# Antibody substitutions against a bacterial winged helix-turn-helix domain

A lysine stands out on one helix of the target, a bacterial winged helix-turn-helix domain-containing protein, and forms a salt bridge with the starting antibody Fv. Around it lie small and hydrophobic helical residues and a short loop. All structures and binding effects described here are computed, and however reasonable they look, none has been measured.

Target sequence: MQETIGMTAGLVWNYLNTNGPATTLKLKSALGISNSQLHLALGWLARENKIEITQLKHTCRISLGQ

Starting antibody: VH: QVQLQESGPGLVKPSETLSLTCTVSGGSVSDSKYQWGWIRQPPGKGLEWIGSILYSEVTLYNPSLKSRVTISVDTSKNQFSLKMNSMTAADTAVYYCARLPFVDDDSSDPDSRGVILYWGQGTLVTVSS VL: QSALTQPPSVSGAPGQRVAISCTGSSAIIRYYTPVHWYQQLPRTAPKLLIYGKNNRPSGVPDRFSGSQSGTSASLVITGLQPEDEADYFCQSYDPLRVLHVFGTGTKVTVL

The two are predicted to dock like this:
Amino acid sequence: MQETIGMTAGLVWNYLNTNGPATTLKLKSALGISNSQLHLALGWLARENKIEITQLKHTCRISLGQ
Amino acid sequence: QVQLQESGPGLVKPSETLSLTCTVSGGSVSDSKYQWGWIRQPPGKGLEWIGSILYSEVTLYNPSLKSRVTISVDTSKNQFSLKMNSMTAADTAVYYCARLPFVDDDSSDPDSRGVILYWGQGTLVTVSS
Amino acid sequence: QSALTQPPSVSGAPGQRVAISCTGSSAIIRYYTPVHWYQQLPRTAPKLLIYGKNNRPSGVPDRFSGSQSGTSASLVITGLQPEDEADYFCQSYDPLRVLHVFGTGTKVTVL
Repeated sequence: MQETIGMTAGLVWNYLNTNGPATTLKLKSALGISNSQLHLALGWLARENKIEITQLKHTCRISLGQ
Repeated sequence: QVQLQESGPGLVKPSETLSLTCTVSGGSVSDSKYQWGWIRQPPGKGLEWIGSILYSEVTLYNPSLKSRVTISVDTSKNQFSLKMNSMTAADTAVYYCARLPFVDDDSSDPDSRGVILYWGQGTLVTVSS
Repeated sequence: QSALTQPPSVSGAPGQRVAISCTGSSAIIRYYTPVHWYQQLPRTAPKLLIYGKNNRPSGVPDRFSGSQSGTSASLVITGLQPEDEADYFCQSYDPLRVLHVFGTGTKVTVL
């Protein structure tokens, strides 16, 4: 389970690094992952201070942090 | 029971834009469980994914084609479409529309990740003067 | 462009067993993505045959089976029949490149 979360976190980080900020829906579509898998990976990355989550009106935008 | 039917011109001149439409019957392009895609096959050769669209208009494109491809959806007609600019002889192929899963919740089967569930019958597009 | 590698052709007599390999690059395998299989009869569209390791959609005979291990996957046809003469393609999703990758294709000939 933790290895899978870390691998998904790596995919999310790589996507953001290559393509810039993305919504949660775009990330699920591009990576082919479920909502739970995405949010576990986002939690992993947030714990490591690697992303910023920006609340928009009806969605979230995810970007690499500093 | 879902059926996908491609329509559009069979002949396109070099440098012109290809425009194809896929009509969906027995299902809805708005169904949140699915994405809708385009795949092509040059005669006697292998398959190449062009791109896909989720009904909310989130798109994915093959990086090698991205600069000249646009995929769109028309929910009122239950259709999705492909435009491909700057056609060349290398783009001569059978073009298929397709239905793919969209993994939105935890009930999705992980074994289905990236599968192409259903294919249209295909339409040959020839690029020639 | 890391295509999945398949043998160009395999053949067998009716009733025999044939196997088709599908080998991916280490980059694709690193994410353990499932490999799917499609049958394409002459002048027809591809049709889903096996998805994931060994999931058979309704209507696909049980003589078709799949497996996946490490950097490769395999499609096996037991009890080969004349109607199995077709092209077979493997396919997987590469989430790193955001790209569906197809195999090079294998023609199955029934002798």

Numbering is sequential along each chain. Each mutant is built on, and compared with, the baseline, meaning the best design up to that point.

## The target loop and the helix before it

The first mutant is heavy-chain Val103→Tyr / light-chain Leu96→Ile. Val103 rests against target Ile33 and Ser34, and Leu96 against target Leu11 and Asn14. By the model, the mutant is less likely to bind. Tyr103 keeps the loop contacts and heavy-chain Tyr55 reaches target Leu25, but Ile96 only grazes its partners. Branching nearer the backbone may shorten its reach, although the substitutions are not tested separately.

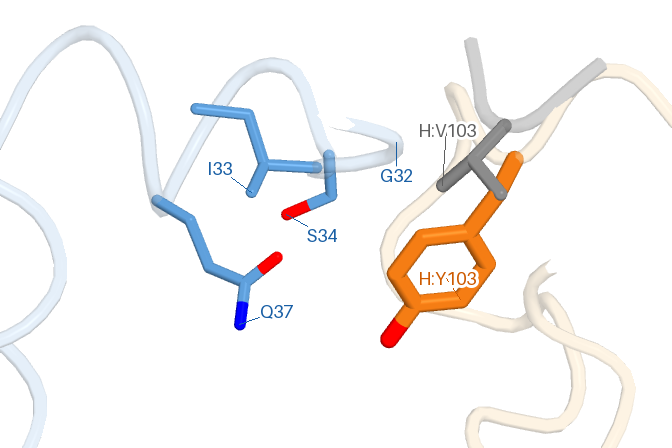
Heavy-chain Val103→Tyr near target Gly32, Ile33, Ser34 and Gln37, with the old side chain gray, the new one orange and target residues blue. Here and below, any dashes link polar atoms that lie close in one sampled model; some don't hold up in repeat predictions, and the text doesn't count them.

Heavy-chain Asp106→Trp replaces a residue that hydrogen-bonds to target Ser34 and Ser36. Binding becomes far less likely in the model, which finds no reliable placement for the antibody. A bulky indole probably cannot stand in for a compact acceptor beside these serines.

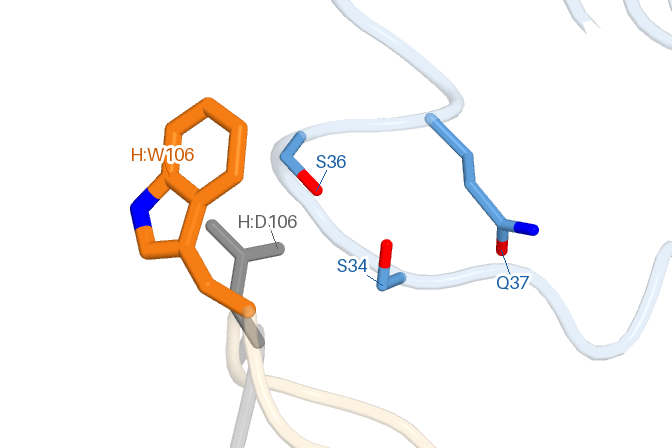
Heavy-chain Asp106→Trp with target Ser34, Ser36 and Gln37.

Heavy-chain Leu60→Phe alters a side chain lying against target Ala30. This mutant is much less likely to bind, by the model, and its position on the target is uncertain. Both residues are hydrophobic, so the ring's size or rigidity is the likelier problem.

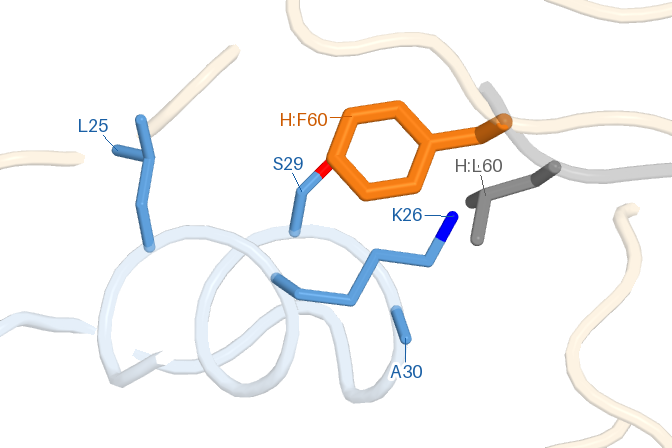
Heavy-chain Leu60→Phe with target Leu25, Lys26, Ser29 and Ala30.

Light-chain Tyr93→Leu removes a residue that both covers target Ala30 and hydrogen-bonds to its backbone. The predicted chance of binding falls sharply, and no dependable complex emerges. Leucine is shorter and has no hydroxyl, suggesting that hydrophobicity alone is insufficient here.

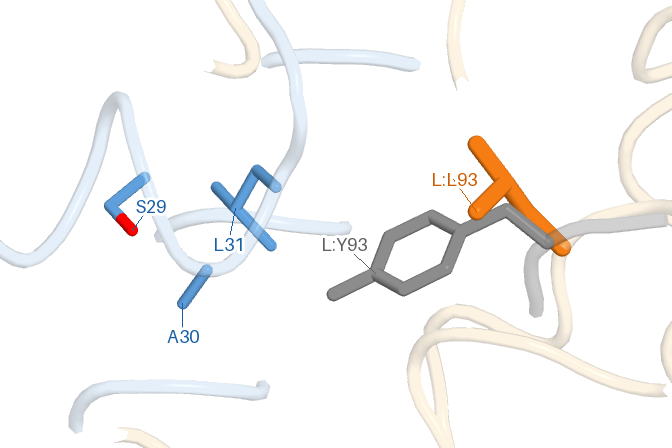
Light-chain Tyr93→Leu, laid onto the baseline pose, with target Ser29, Ala30 and Leu31.

In heavy-chain Val58→Ser / Val103→Glu, the first valine contacts target Leu25 and Lys26, and the second Ile33 and Ser34. The model rates the pair less likely to bind. Ser58 merely brushes Lys26 and Glu103 the loop, while light-chain Tyr31 gains contact with target Met7. Lost nonpolar packing at either position could account for the decline.

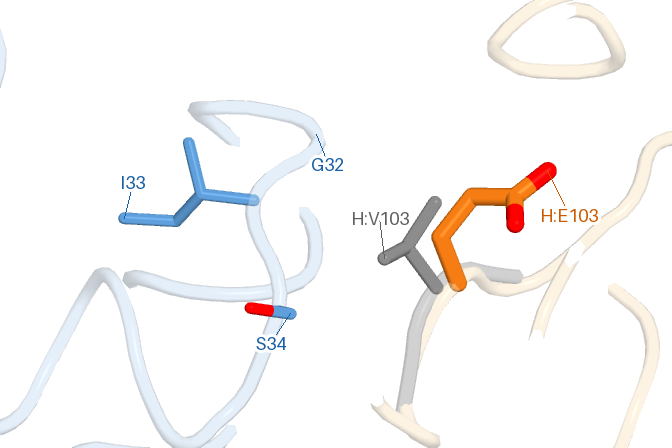
Heavy-chain Val103→Glu with target Gly32, Ile33 and Ser34.

## Around target Ser29

Heavy-chain Phe102→Ala / light-chain Tyr32→Phe changes a ring spanning target Leu25, Lys28 and Ser29, and a tyrosine at the fringe of target Met7. The mutant is far less likely to bind, by the model, with no trustworthy binding geometry. Removing the Phe102 ring is the more drastic change and the probable cause, though it is not isolated.

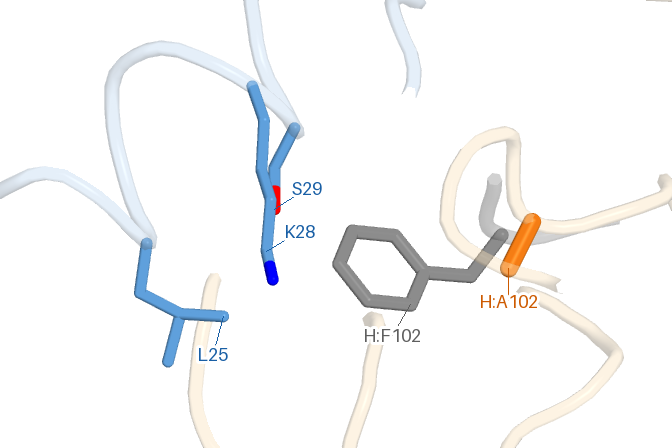
Heavy-chain Phe102→Ala with target Leu25, Lys28 and Ser29.

Heavy-chain Gln35→Phe / light-chain Arg30→Leu replaces a hydrogen-bond partner of target Ser29 and an arginine that skims target Met7. The model makes this mutant more likely to bind, and it becomes the baseline. Phe35 lies against Ser29, while Leu30 makes no lasting contact. Heavy-chain Glu57 now meets target Leu25, and heavy-chain Val103 leaves Ser34. Covering the small serine may be worth more than hydrogen-bonding to it, but either substitution could be responsible.

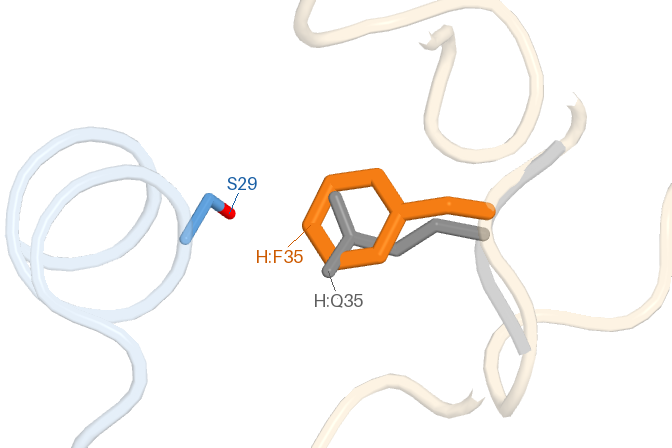
Heavy-chain Gln35→Phe with target Ser29.

Heavy-chain Gly114→Gln adds a side chain where there is no persistent target contact. Binding is again more likely by the model, and the substitution is kept. Gln114 lightly touches target Ser29 and Gly32, heavy-chain Leu60 extends to Ser29, and heavy-chain Arg113 loses its hydrogen bond to the target Leu31 backbone. These mixed changes explain little; the glutamine may fill a gap or stiffen CDR-H3.

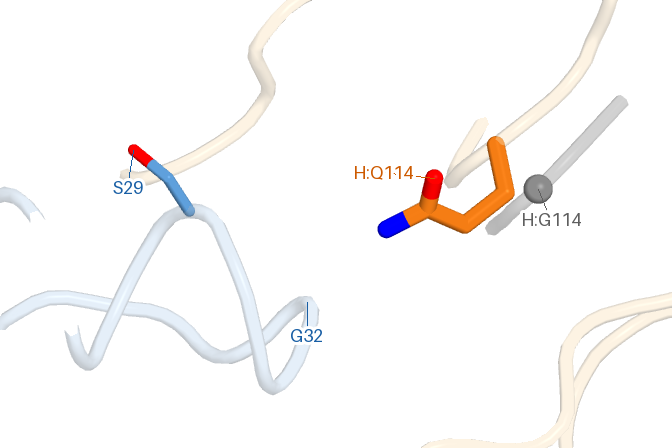
Heavy-chain Gly114→Gln with target Ser29 and Gly32.

## The helix end and its flanks

Light-chain Tyr93→Asn puts a polar residue at the position that covers target Ala30 and bonds to its backbone. By the model, this mutant is far less likely to bind, and it has no well-defined pose. Together with the leucine result, this suggests that the site needs tyrosine's combination of reach, ring and hydroxyl.

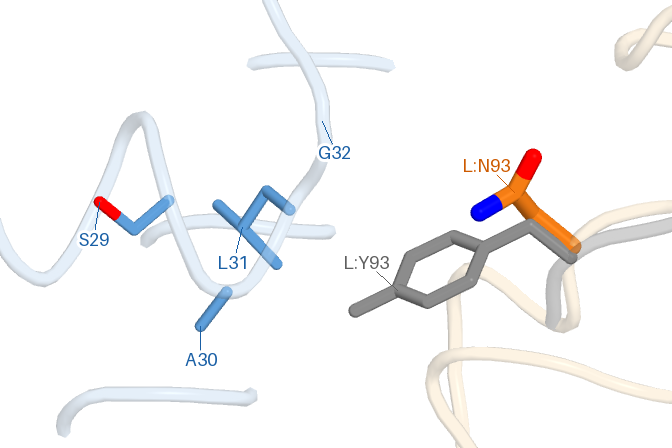
Light-chain Tyr93→Asn, laid onto the baseline pose, with target Ser29, Ala30, Leu31 and Gly32.

Heavy-chain Arg113→Lys changes a residue now only loosely touching target Gly32, Ile33, Ser34 and Gln37. The modelled likelihood of binding is essentially unchanged, so the baseline keeps arginine. Lys113 hydrogen-bonds to Gln37 and the Gly32 backbone, but these bonds bring no evident gain, perhaps because they compete with water.

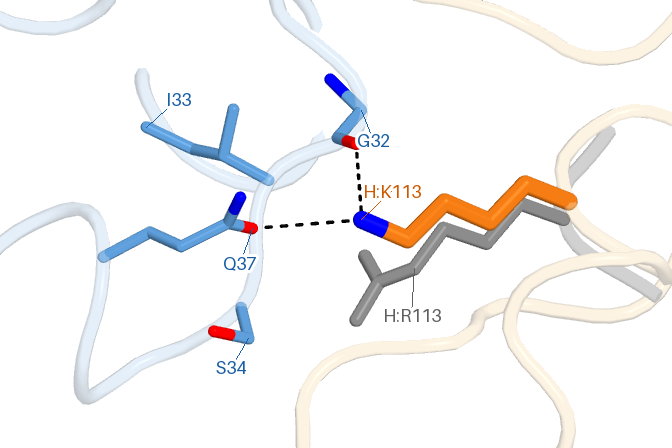
Heavy-chain Arg113→Lys with target Gly32, Ile33, Ser34 and Gln37.

Heavy-chain Leu54→Thr / light-chain Tyr31→Asp replaces residues resting on target Leu25 and Met7, respectively. The model finds binding much less likely. Thr54 only grazes target Ser29, Asp31 has no stable contact, and light-chain Pro95 loses contact with target Leu31. Shorter, polar side chains presumably leave both hydrophobic patches uncovered.

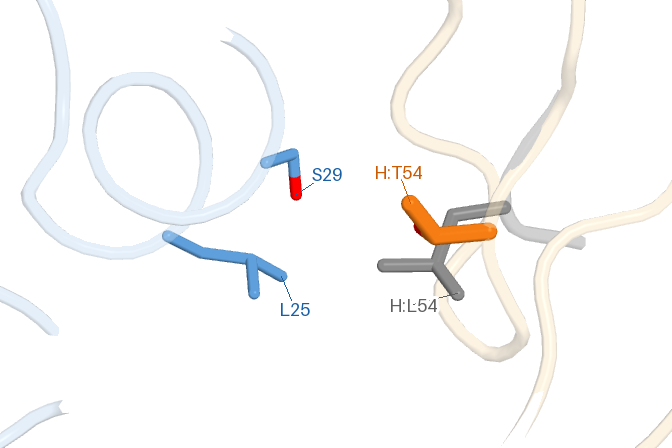
Heavy-chain Leu54→Thr with target Leu25 and Ser29.

Heavy-chain Gln114→Met / light-chain Pro34→Gly changes a glutamine in light contact with target Ser29 and Gly32, and a proline with no regular target contact. This mutant is more likely to bind, by the model, and both substitutions enter the baseline. Met114 brushes target Ser29 through Gly32, while Gly34 stays clear of the target. Light-chain Tyr32 now lies against target Leu31 and hydrogen-bonds to its backbone, as light-chain Pro95 loses that leucine. Removing the proline may free CDR-L1 to reposition Tyr32, though methionine could also contribute.

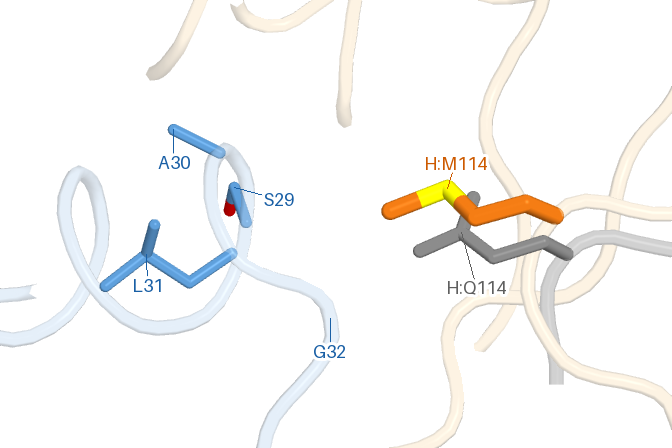
Heavy-chain Gln114→Met with target Ser29, Ala30, Leu31 and Gly32.

## The heavy-chain aspartates and their target partners

In heavy-chain Leu60→Ala / Asp104→Lys, the leucine contacts target Lys26, Ser29 and Ala30. The aspartate forms the salt bridge with target Lys28 and a backbone-to-backbone hydrogen bond with target Asn35. The mutant is far less likely to bind in the model, which cannot place it with confidence. Repulsion from Lys28 and lost leucine packing are both plausible causes.

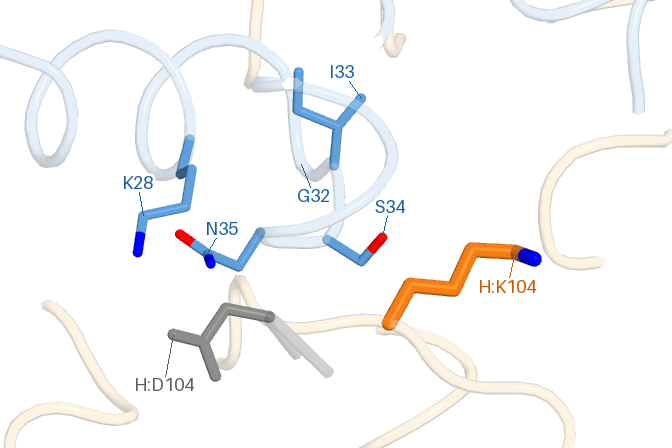
Heavy-chain Asp104→Lys, laid onto the baseline pose, with target Lys28, Gly32, Ile33, Ser34 and Asn35.

Heavy-chain Val58→Ala / Asp104→Ala trims the valine lying against target Leu25 and Lys26, and removes the charge paired with Lys28. The predicted likelihood of binding drops steeply. The antibody adopts a different pose, with Ala58 against target Leu11 and Leu31 and Ala104 out of steady contact. The original residues probably help fix the orientation, but their separate roles are unresolved.

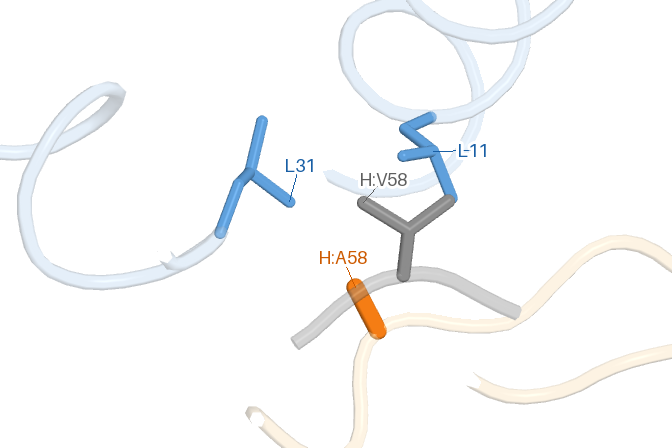
Heavy-chain Val58→Ala with target Leu11 and Leu31, the baseline antibody laid onto the new pose.

Heavy-chain Asp106→Ser / light-chain Tyr32→Met replaces the hydrogen-bond partner of target Ser34 and Ser36, and the tyrosine that covers target Leu11 and Leu31 and bonds to the latter's backbone. By the model, the mutant is less likely to bind. Ser106 disengages, Met32 retains only Leu11, and heavy-chain Asp104 loses its bond to Asn35. Heavy-chain Val58 gains target Ser29, and heavy-chain Asp105 hydrogen-bonds to Ser34 and the Ser36 backbone. This neighboring aspartate may explain why the loss is milder than with Trp106.

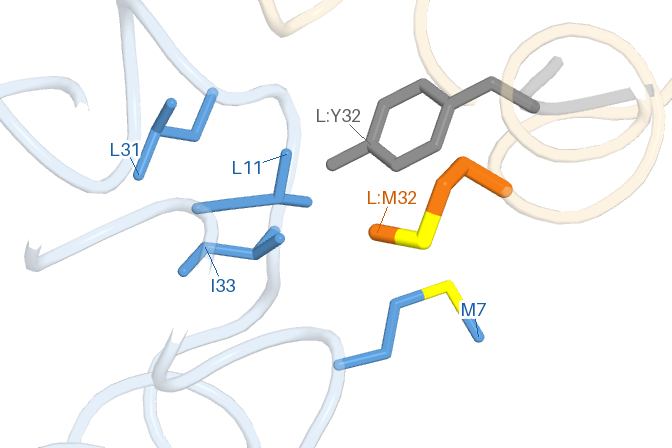
Light-chain Tyr32→Met with target Met7, Leu11, Leu31 and Ile33.

## The resulting interface

The best design carries heavy-chain Gln35→Phe / Gly114→Met and light-chain Arg30→Leu / Pro34→Gly. By the model, it is far more likely to bind than the starting antibody, and its interface is predicted with confidence.

Final antibody: VH: QVQLQESGPGLVKPSETLSLTCTVSGGSVSDSKYFWGWIRQPPGKGLEWIGSILYSEVTLYNPSLKSRVTISVDTSKNQFSLKMNSMTAADTAVYYCARLPFVDDDSSDPDSRMVILYWGQGTLVTVSS VL: QSALTQPPSVSGAPGQRVAISCTGSSAIILYYTGVHWYQQLPRTAPKLLIYGKNNRPSGVPDRFSGSQSGTSASLVITGLQPEDEADYFCQSYDPLRVLHVFGTGTKVTVL

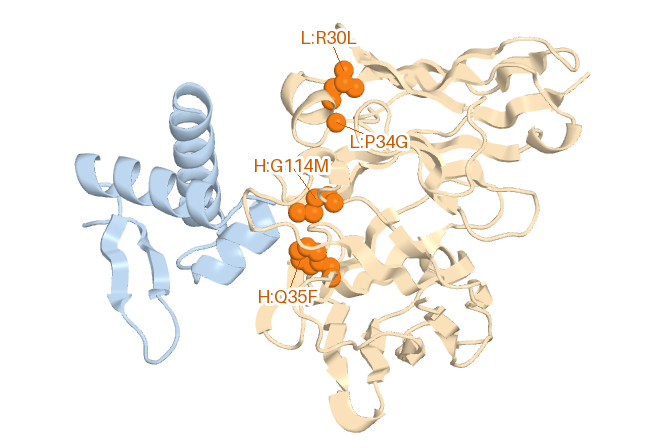
The final complex, with the target pale blue, the antibody pale orange and side chains that differ from the start as orange spheres.

The predictions favor close-fitting nonpolar cover over the target helix from Leu25 to Ala30, supplied by heavy-chain Phe35, Leu54, Val58, Leu60 and Phe102. They also favor light-chain tyrosines at positions 93 and 32, which combine packing with hydrogen bonds to the backbone of target Ala30 and Leu31. Light-chain Pro95, Leu96 and Val98 extend the nonpolar contact to target Leu11 and Tyr15.

Acidic residues suit the polar edge, with heavy-chain Asp104 facing target Lys28 and heavy-chain Asp106 facing Ser34 and Ser36. Heavy-chain position 113 accepts arginine or lysine, and position 114 does better with glutamine than glycine, while methionine is supported only alongside light-chain Gly34.

Single substitutions argue against phenylalanine at heavy-chain 60, tryptophan at heavy-chain 106, and leucine or asparagine at light-chain 93. On the weaker evidence of paired substitutions, the predictions also disfavor shrinking the hydrophobic contacts, making them polar, or removing or reversing the charge opposite target Lys28.